The target is Transcription activator, effector binding protein.

Target sequence: MPRVSNIELLRKREQPTISIRTRAKVEDLPMLIGEGYGRMADYLKELGELLSDVPYVAYHNMDMQDLDVEMGFPVSKILPEKGKIQSGSIPESNVVFCMHRGAYGEMASTYEEMADWIEKNGLTPAGTVYEYYYNGPEYPESELLTMIVMPLL

Starting minibinder sequence: SKSLLIIKIVIGTILQYIYDKLKRSGMSPEDAKKIVKKVFKKLEKALEEGNEEAVERLIKEVMEEFD

In silico complex, binder last:
Amino acid sequence: MPRVSNIELLRKREQPTISIRTRAKVEDLPMLIGEGYGRMADYLKELGELLSDVPYVAYHNMDMQDLDVEMGFPVSKILPEKGKIQSGSIPESNVVFCMHRGAYGEMASTYEEMADWIEKNGLTPAGTVYEYYYNGPEYPESELLTMIVMPLL
Amino acid sequence: SKSLLIIKIVIGTILQYIYDKLKRSGMSPEDAKKIVKKVFKKLEKALEEGNEEAVERLIKEVMEEFD
Repeated sequence: MPRVSNIELLRKREQPTISIRTRAKVEDLPMLIGEGYGRMADYLKELGELLSDVPYVAYHNMDMQDLDVEMGFPVSKILPEKGKIQSGSIPESNVVFCMHRGAYGEMASTYEEMADWIEKNGLTPAGTVYEYYYNGPEYPESELLTMIVMPLL
Repeated sequence: SKSLLIIKIVIGTILQYIYDKLKRSGMSPEDAKKIVKKVFKKLEKALEEGNEEAVERLIKEVMEEFD
């Protein structure tokens, strides 16, 4: 079973970030994210900050021809901006979240369970979806670990 | 429908995975981008037809090819 945690409701506190937010076609996104993570990792190293937390992608809409997408790193404090790298935050909100272990191609079932859970509980998603990637393609597909977070209104 | 919207999110994550895999194998960014775009065109066509089962089957086939 690819979902490896309960679906839980949590009040998530505001989280400082550095990020790059852009408009993209979904087929161009991998190159943008790879380049963006590299830039941000180099910047954190330049500032003497540890790359201590898990990179994320936020999908602010679902138009594959014009995605409003944010790639970023949570950080422990507000940092200066540099070029395309913005200093911001993930806002405080109630969220529904769970953990997915396994192939990204199997994530649809996890999302469906979360959406059904939200609807069954009379809640309304805000529309943004966060994916936090705890490891990457250097690991076997069966060991990929992803946290999915869906903010609520 | 919710299922089609959810599948769109998954496609984004899959394309990211395929690209990263190709780059780790030593492929140039330009060549990896071409492959990612070909994969997306297949997925896009299945999505336009509205057949959720066909899209899910194609996703499975694509992930097996690049694993």

Every structure and binding outcome here comes from computation, not from measurement.

The starting design serves as the current lead, against which a variant is compared. Its Y17, on the first helix, lies against the target's Y104, P137 and L144. Would you tag the Y17M variant better, worse or a tie?

Result: Worse, by prediction. Methionine keeps only Y104, suggesting that the broad ring is needed to span this patch. The binder's K21 gains a salt bridge to the target's E141, while its D67 loses touch with that residue.

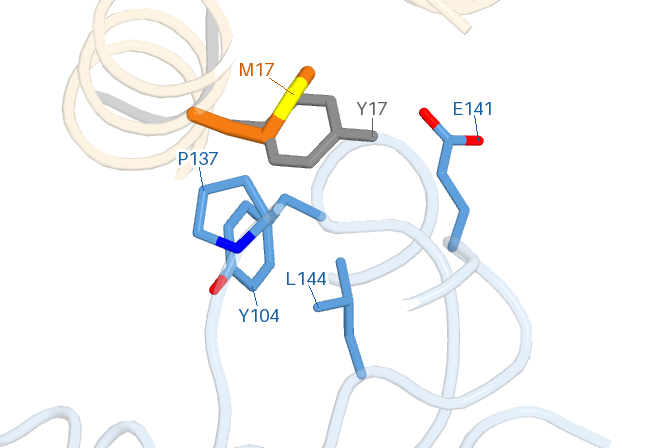
Y17M beside target Y104, P137, E141 and L144, with the old side chain gray, the new one orange and target residues blue. The close-ups each come from a single predicted structure, whose polar contacts are dashed; only those that persist from model to model count as bonds in the text.

What happens to binding if Y17R replaces that same tyrosine between the target's Y104, P137 and L144?

Result: Predicted binding drops sharply, and the binder cannot be placed reliably. Like methionine, arginine lacks an aromatic ring, and it probably also brings an unwelcome charge to a largely nonpolar patch.

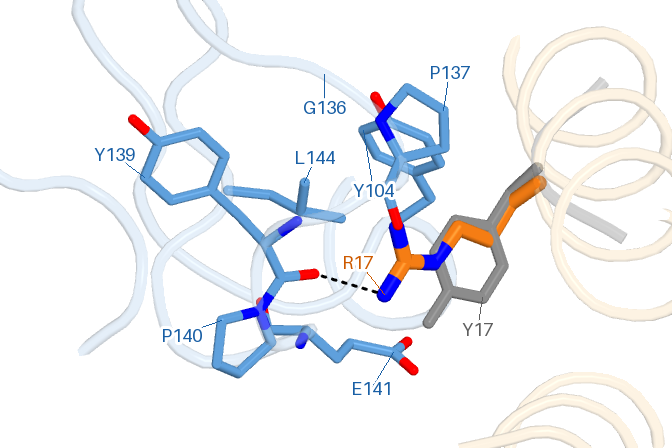
Y17R amid target Y104, P137, E141 and L144.

One turn along the helix, the binder's D20 rests on the target's P137. What does D20E do to target engagement?

Result: Essentially no change is predicted, so the lead stands. Glutamate keeps the charge and still meets P137, so its extra length seems to matter little.

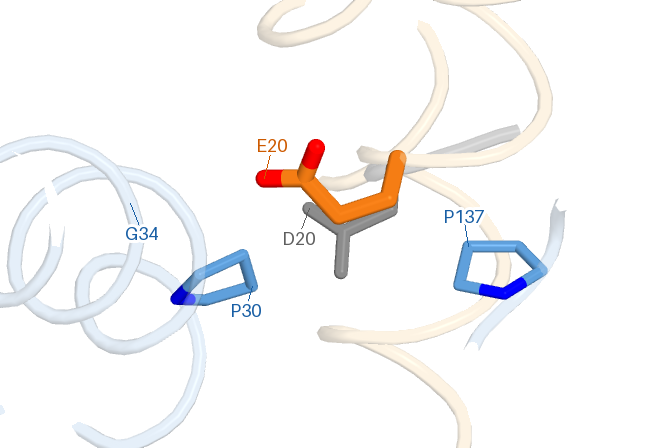
D20E near target P30, G34 and P137.

On the binder's second helix, K37 leans on the target's E27 and forms a salt bridge with its D28. Is the K37L variant better, worse or a tie?

Result: Worse, as modelled. Leucine still touches E27 but cannot pair with D28, which is the likely cost. The binder's L15 gains contact with target P30, while its F40 loses target M64.

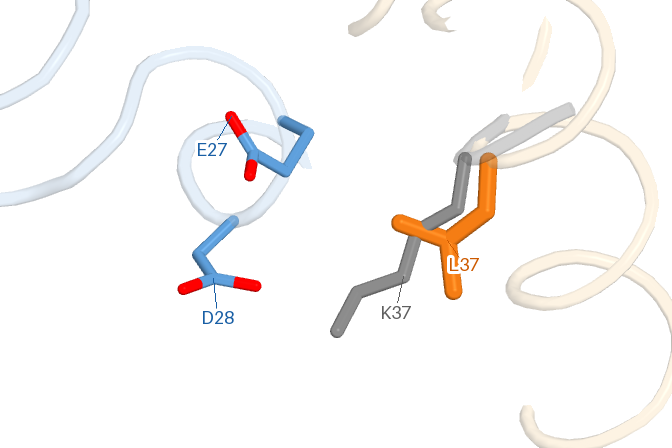
K37L opposite target E27 and D28.

Back on the first helix, the binder's Y19 covers the target's P30 and M31. What happens to binding in the Y19L variant?

Result: It is expected to fall steeply, with no dependable bound arrangement emerging. Proline and methionine both pair well with aromatic faces, which leucine presumably cannot imitate.

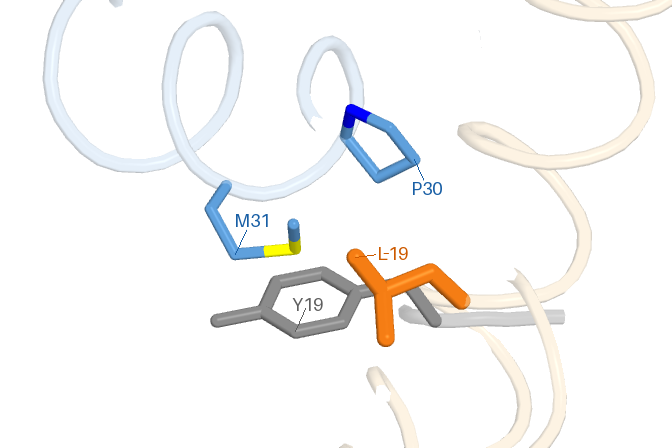
Y19L by target P30 and M31, with the variant overlaid on the earlier design's pose.

The binder's M63, on the third helix, grazes the target's Y104, G105 and E141, and its D20 meets target P137. What follows for engagement from D20E+M63N?

Result: Weaker engagement is predicted. E20 keeps P137, while N63 contacts G105 and hydrogen bonds to E141. Since D20E alone is neutral, suspicion falls on M63N, whose new bond may not repay the loss of a nonpolar side chain.

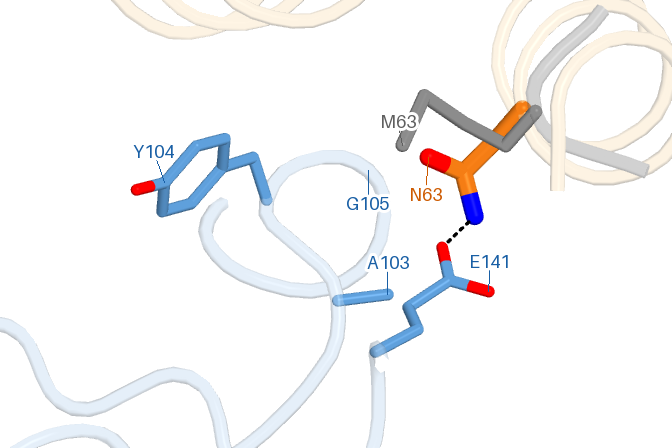
M63N, from the D20E+M63N variant, near target A103, Y104, G105 and E141.

V36, on the binder's second helix, only brushes the target's E27 and P30. How would you tag V36A: better, worse or tie?

Result: Far worse in the prediction, which finds no trustworthy placement. Such light contacts do not explain the loss. Valine may instead brace the binder's own helices.

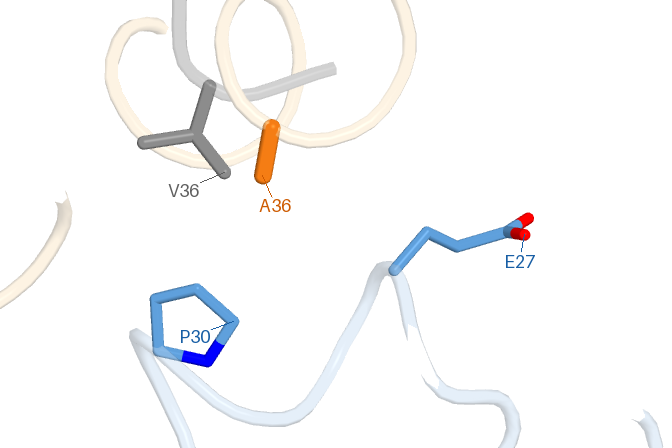
V36A near target E27 and P30.

The binder's L15, midway along the first helix, sits against the target's V26. What happens to binding with L15A?

Result: Computed binding declines heavily, and the complex has no convincing arrangement. Alanine probably leaves a gap where leucine fills the space beside V26.

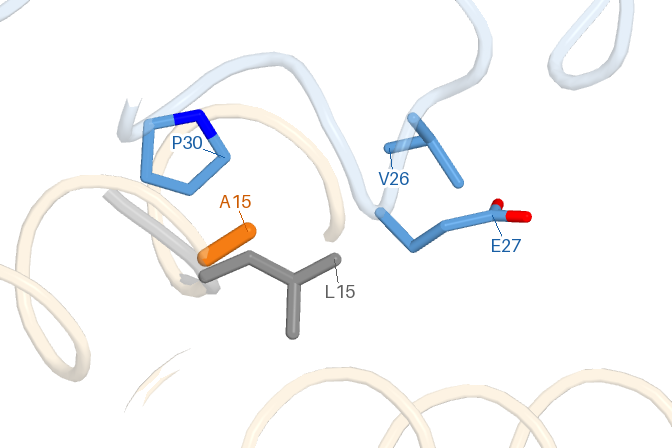
L15A beside target V26, E27 and P30.

K33, on the binder's second helix, lies along the target's M31. What consequence would you expect from K33S?

Result: Stronger engagement is predicted, and this variant becomes the current lead. Serine hardly reaches M31, so added contact does not explain the gain. A long, charged side chain may simply be a poor neighbor for methionine.

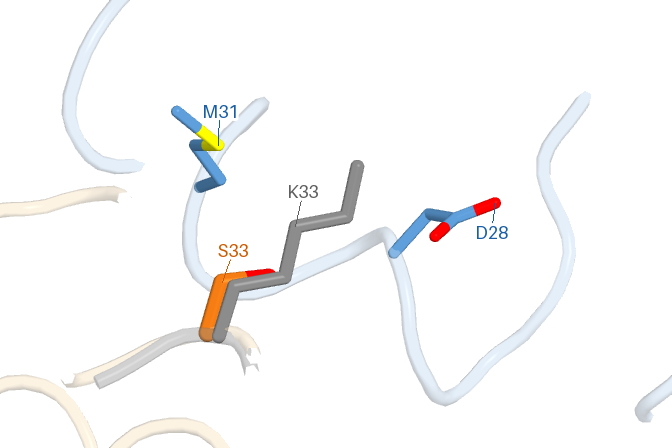
K33S near target D28 and M31.

The binder's M63 still skims the target's Y104, G105 and E141. Is M63Q better than the current lead, worse or tied?

Result: Predicted to be worse. Glutamine settles against target A103, while the binder's I9 gains target V129 and its L47 loses target M64. Both amides tried here fare poorly, hinting that this position prefers nonpolar character.

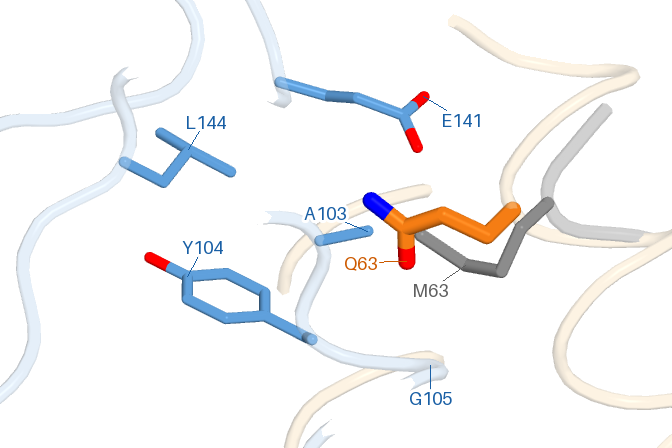
M63Q among target A103, Y104, G105, E141 and L144.

K2, at the start of the binder's first helix, has no consistent target contact in the current lead. What happens to binding in the K2D variant?

Result: It goes down in the model. Aspartate makes no lasting contact either, so contacts offer no explanation. In the starting design, however, K2 pairs with the target's D116 and E119, which could repel an acid from a distance.

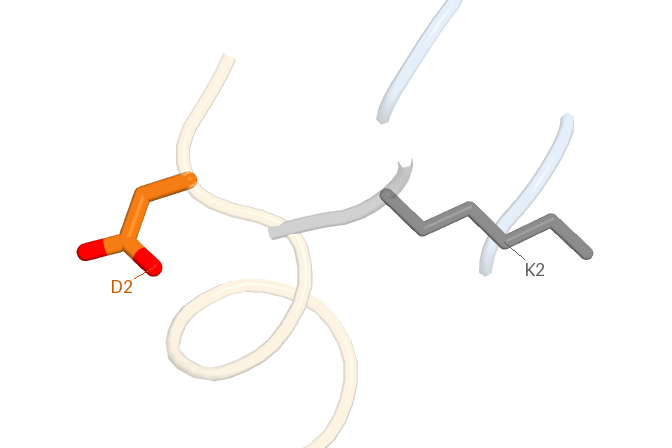
K2D, with the old binder overlaid on the new pose and no target residue near enough to draw.

The binder's Q16, on the first helix, touches the target's P30 and I33. How does Q16S affect engagement?

Result: The prediction is about level, and the swap is not kept. Serine holds P30 but gives up I33, and the binder's E44 loses a hydrogen bond to target Q65. Neither contact appears decisive by itself.

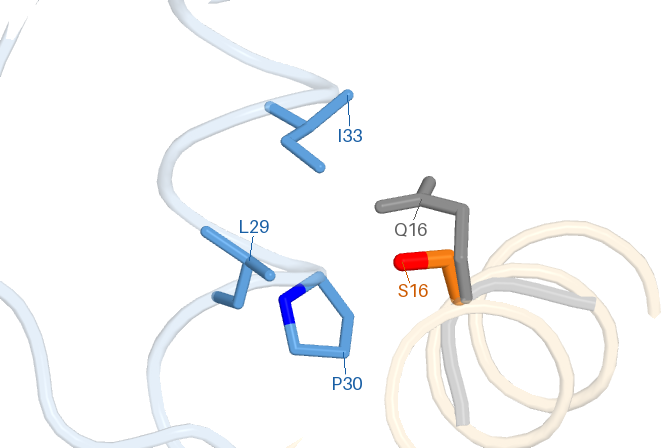
Q16S beside target L29, P30 and I33.

K8, also on the binder's first helix, rests against the target's M64. Which tag fits K8W: better, worse or tie?

Result: Much worse, by prediction. Tryptophan keeps M64 and reaches target V26, but the binder's L15 loses V26, its F40 loses M64, and its E44 loses the hydrogen bond to target Q65. The bulky ring seems to crowd out its neighbors.

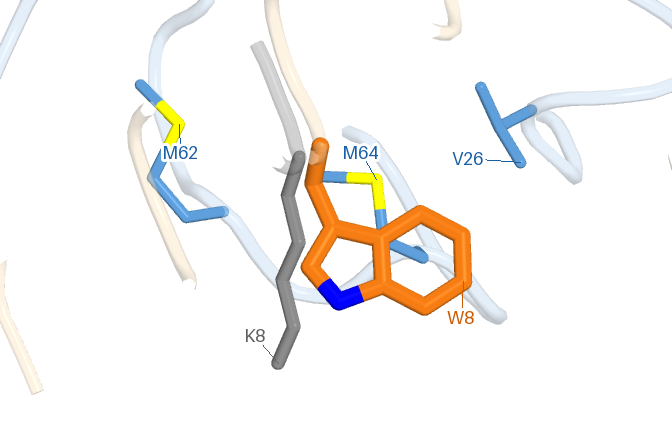
K8W next to target V26, M62 and M64.

From the binder's second helix, F40 meets the target's V26, E27 and M64. What happens to binding with F40W?

Result: Predicted binding goes up, and F40W joins K33S in the current lead. Tryptophan keeps those partners and hydrogen bonds to E27, plausibly helping through a ring NH that phenylalanine lacks. The binder's Q16 also gains a hydrogen bond to target Y59, though its L47 and D67 lose target M64 and E141, respectively.

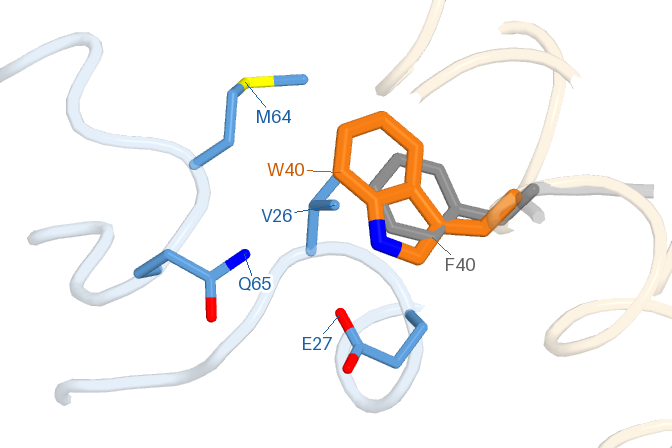
F40W among target V26, E27, M64 and Q65.

I6, early in the binder's first helix, presses against a target helix at A108, Y111 and E112. What does I6A mean for engagement?

Result: Engagement is computed to strengthen, and I6A is carried forward. Alanine keeps A108 and Y111 but releases E112, which now hydrogen bonds to the binder's S3. The binder's I9 and V10 gain target Y59 and G105, respectively, suggesting that a smaller side chain lets the helix seat more snugly.

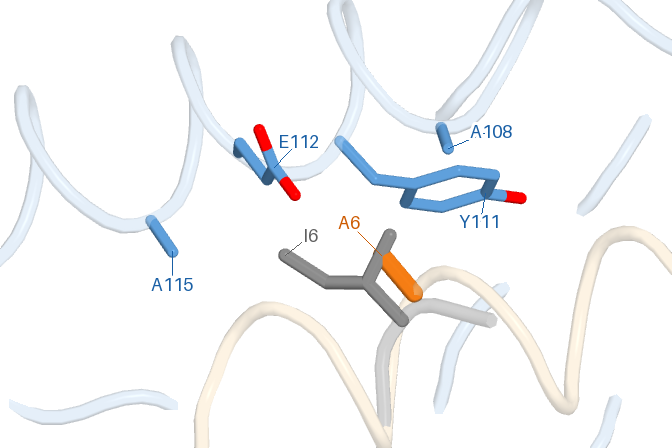
I6A facing target A108, Y111, E112 and A115.

On that same binder helix, S3 hydrogen bonds to the target's E112, while G12 lightly touches its V26 and Y59. Is S3K+G12A better, worse or a tie?

Result: Better, as predicted by the model, and both swaps are kept. K3 lies against E112 without the hydrogen bond, and A12 rests on Y59. Lysine may suit the acidic surroundings, and alanine may fill a small gap and steady the helix, but neither is tested alone.

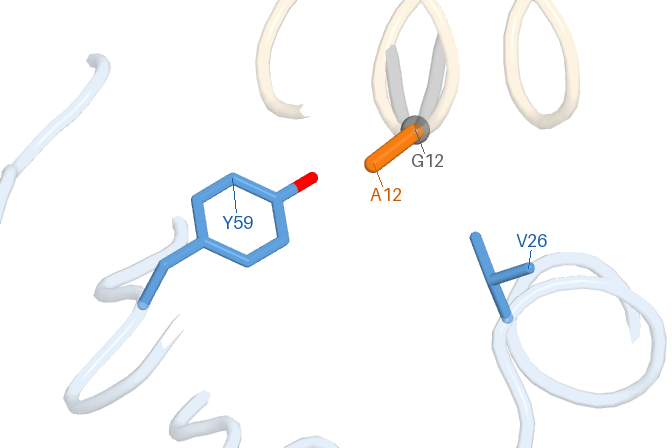
G12A, from the S3K+G12A variant, near target V26 and Y59.

The best design overall is S3K+I6A+G12A+K33S+F40W. It is predicted to bind far better than the start, with a confidently modelled interface.

Final sequence: SKKLLAIKIVIATILQYIYDKLKRSGMSPEDASKIVKKVWKKLEKALEEGNEEAVERLIKEVMEEFD

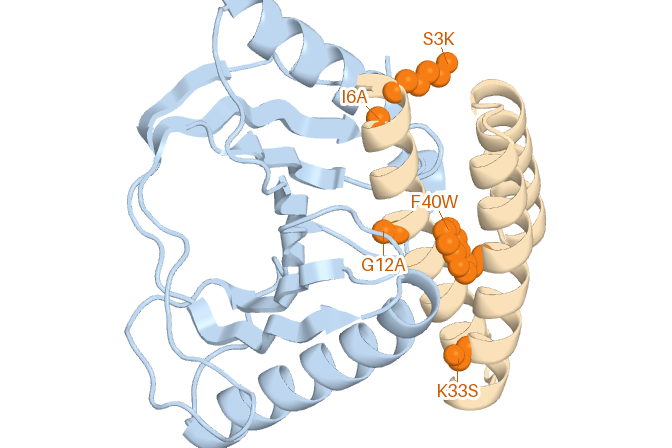
The final complex, with the target pale blue, the binder pale orange and side chains changed from the start as orange spheres.

For this target, the predictions favor a binder whose first helix carries most of the interface. They favor aromatic Y17 against target Y104, P137 and L144, aromatic Y19 over target P30 and M31, and a substantial nonpolar L15 beside target V26. Small side chains suit binder position 6, facing target A108 and Y111, and perhaps position 12. The binder's I9 and V10 add nonpolar contact and its T13 hydrogen bonds to target E131, though these go untested.

From the second helix, the predictions favor W40 against target V26, E27 and M64, a positive K37 opposite target D28, and serine over lysine at 33. Binder positions 16 and 20 tolerate the modest swaps tried. The models argue against an acid at binder position 2, a bulky ring at 8, amides at 63, trimming L15 or V36 to alanine, and giving up either interface tyrosine.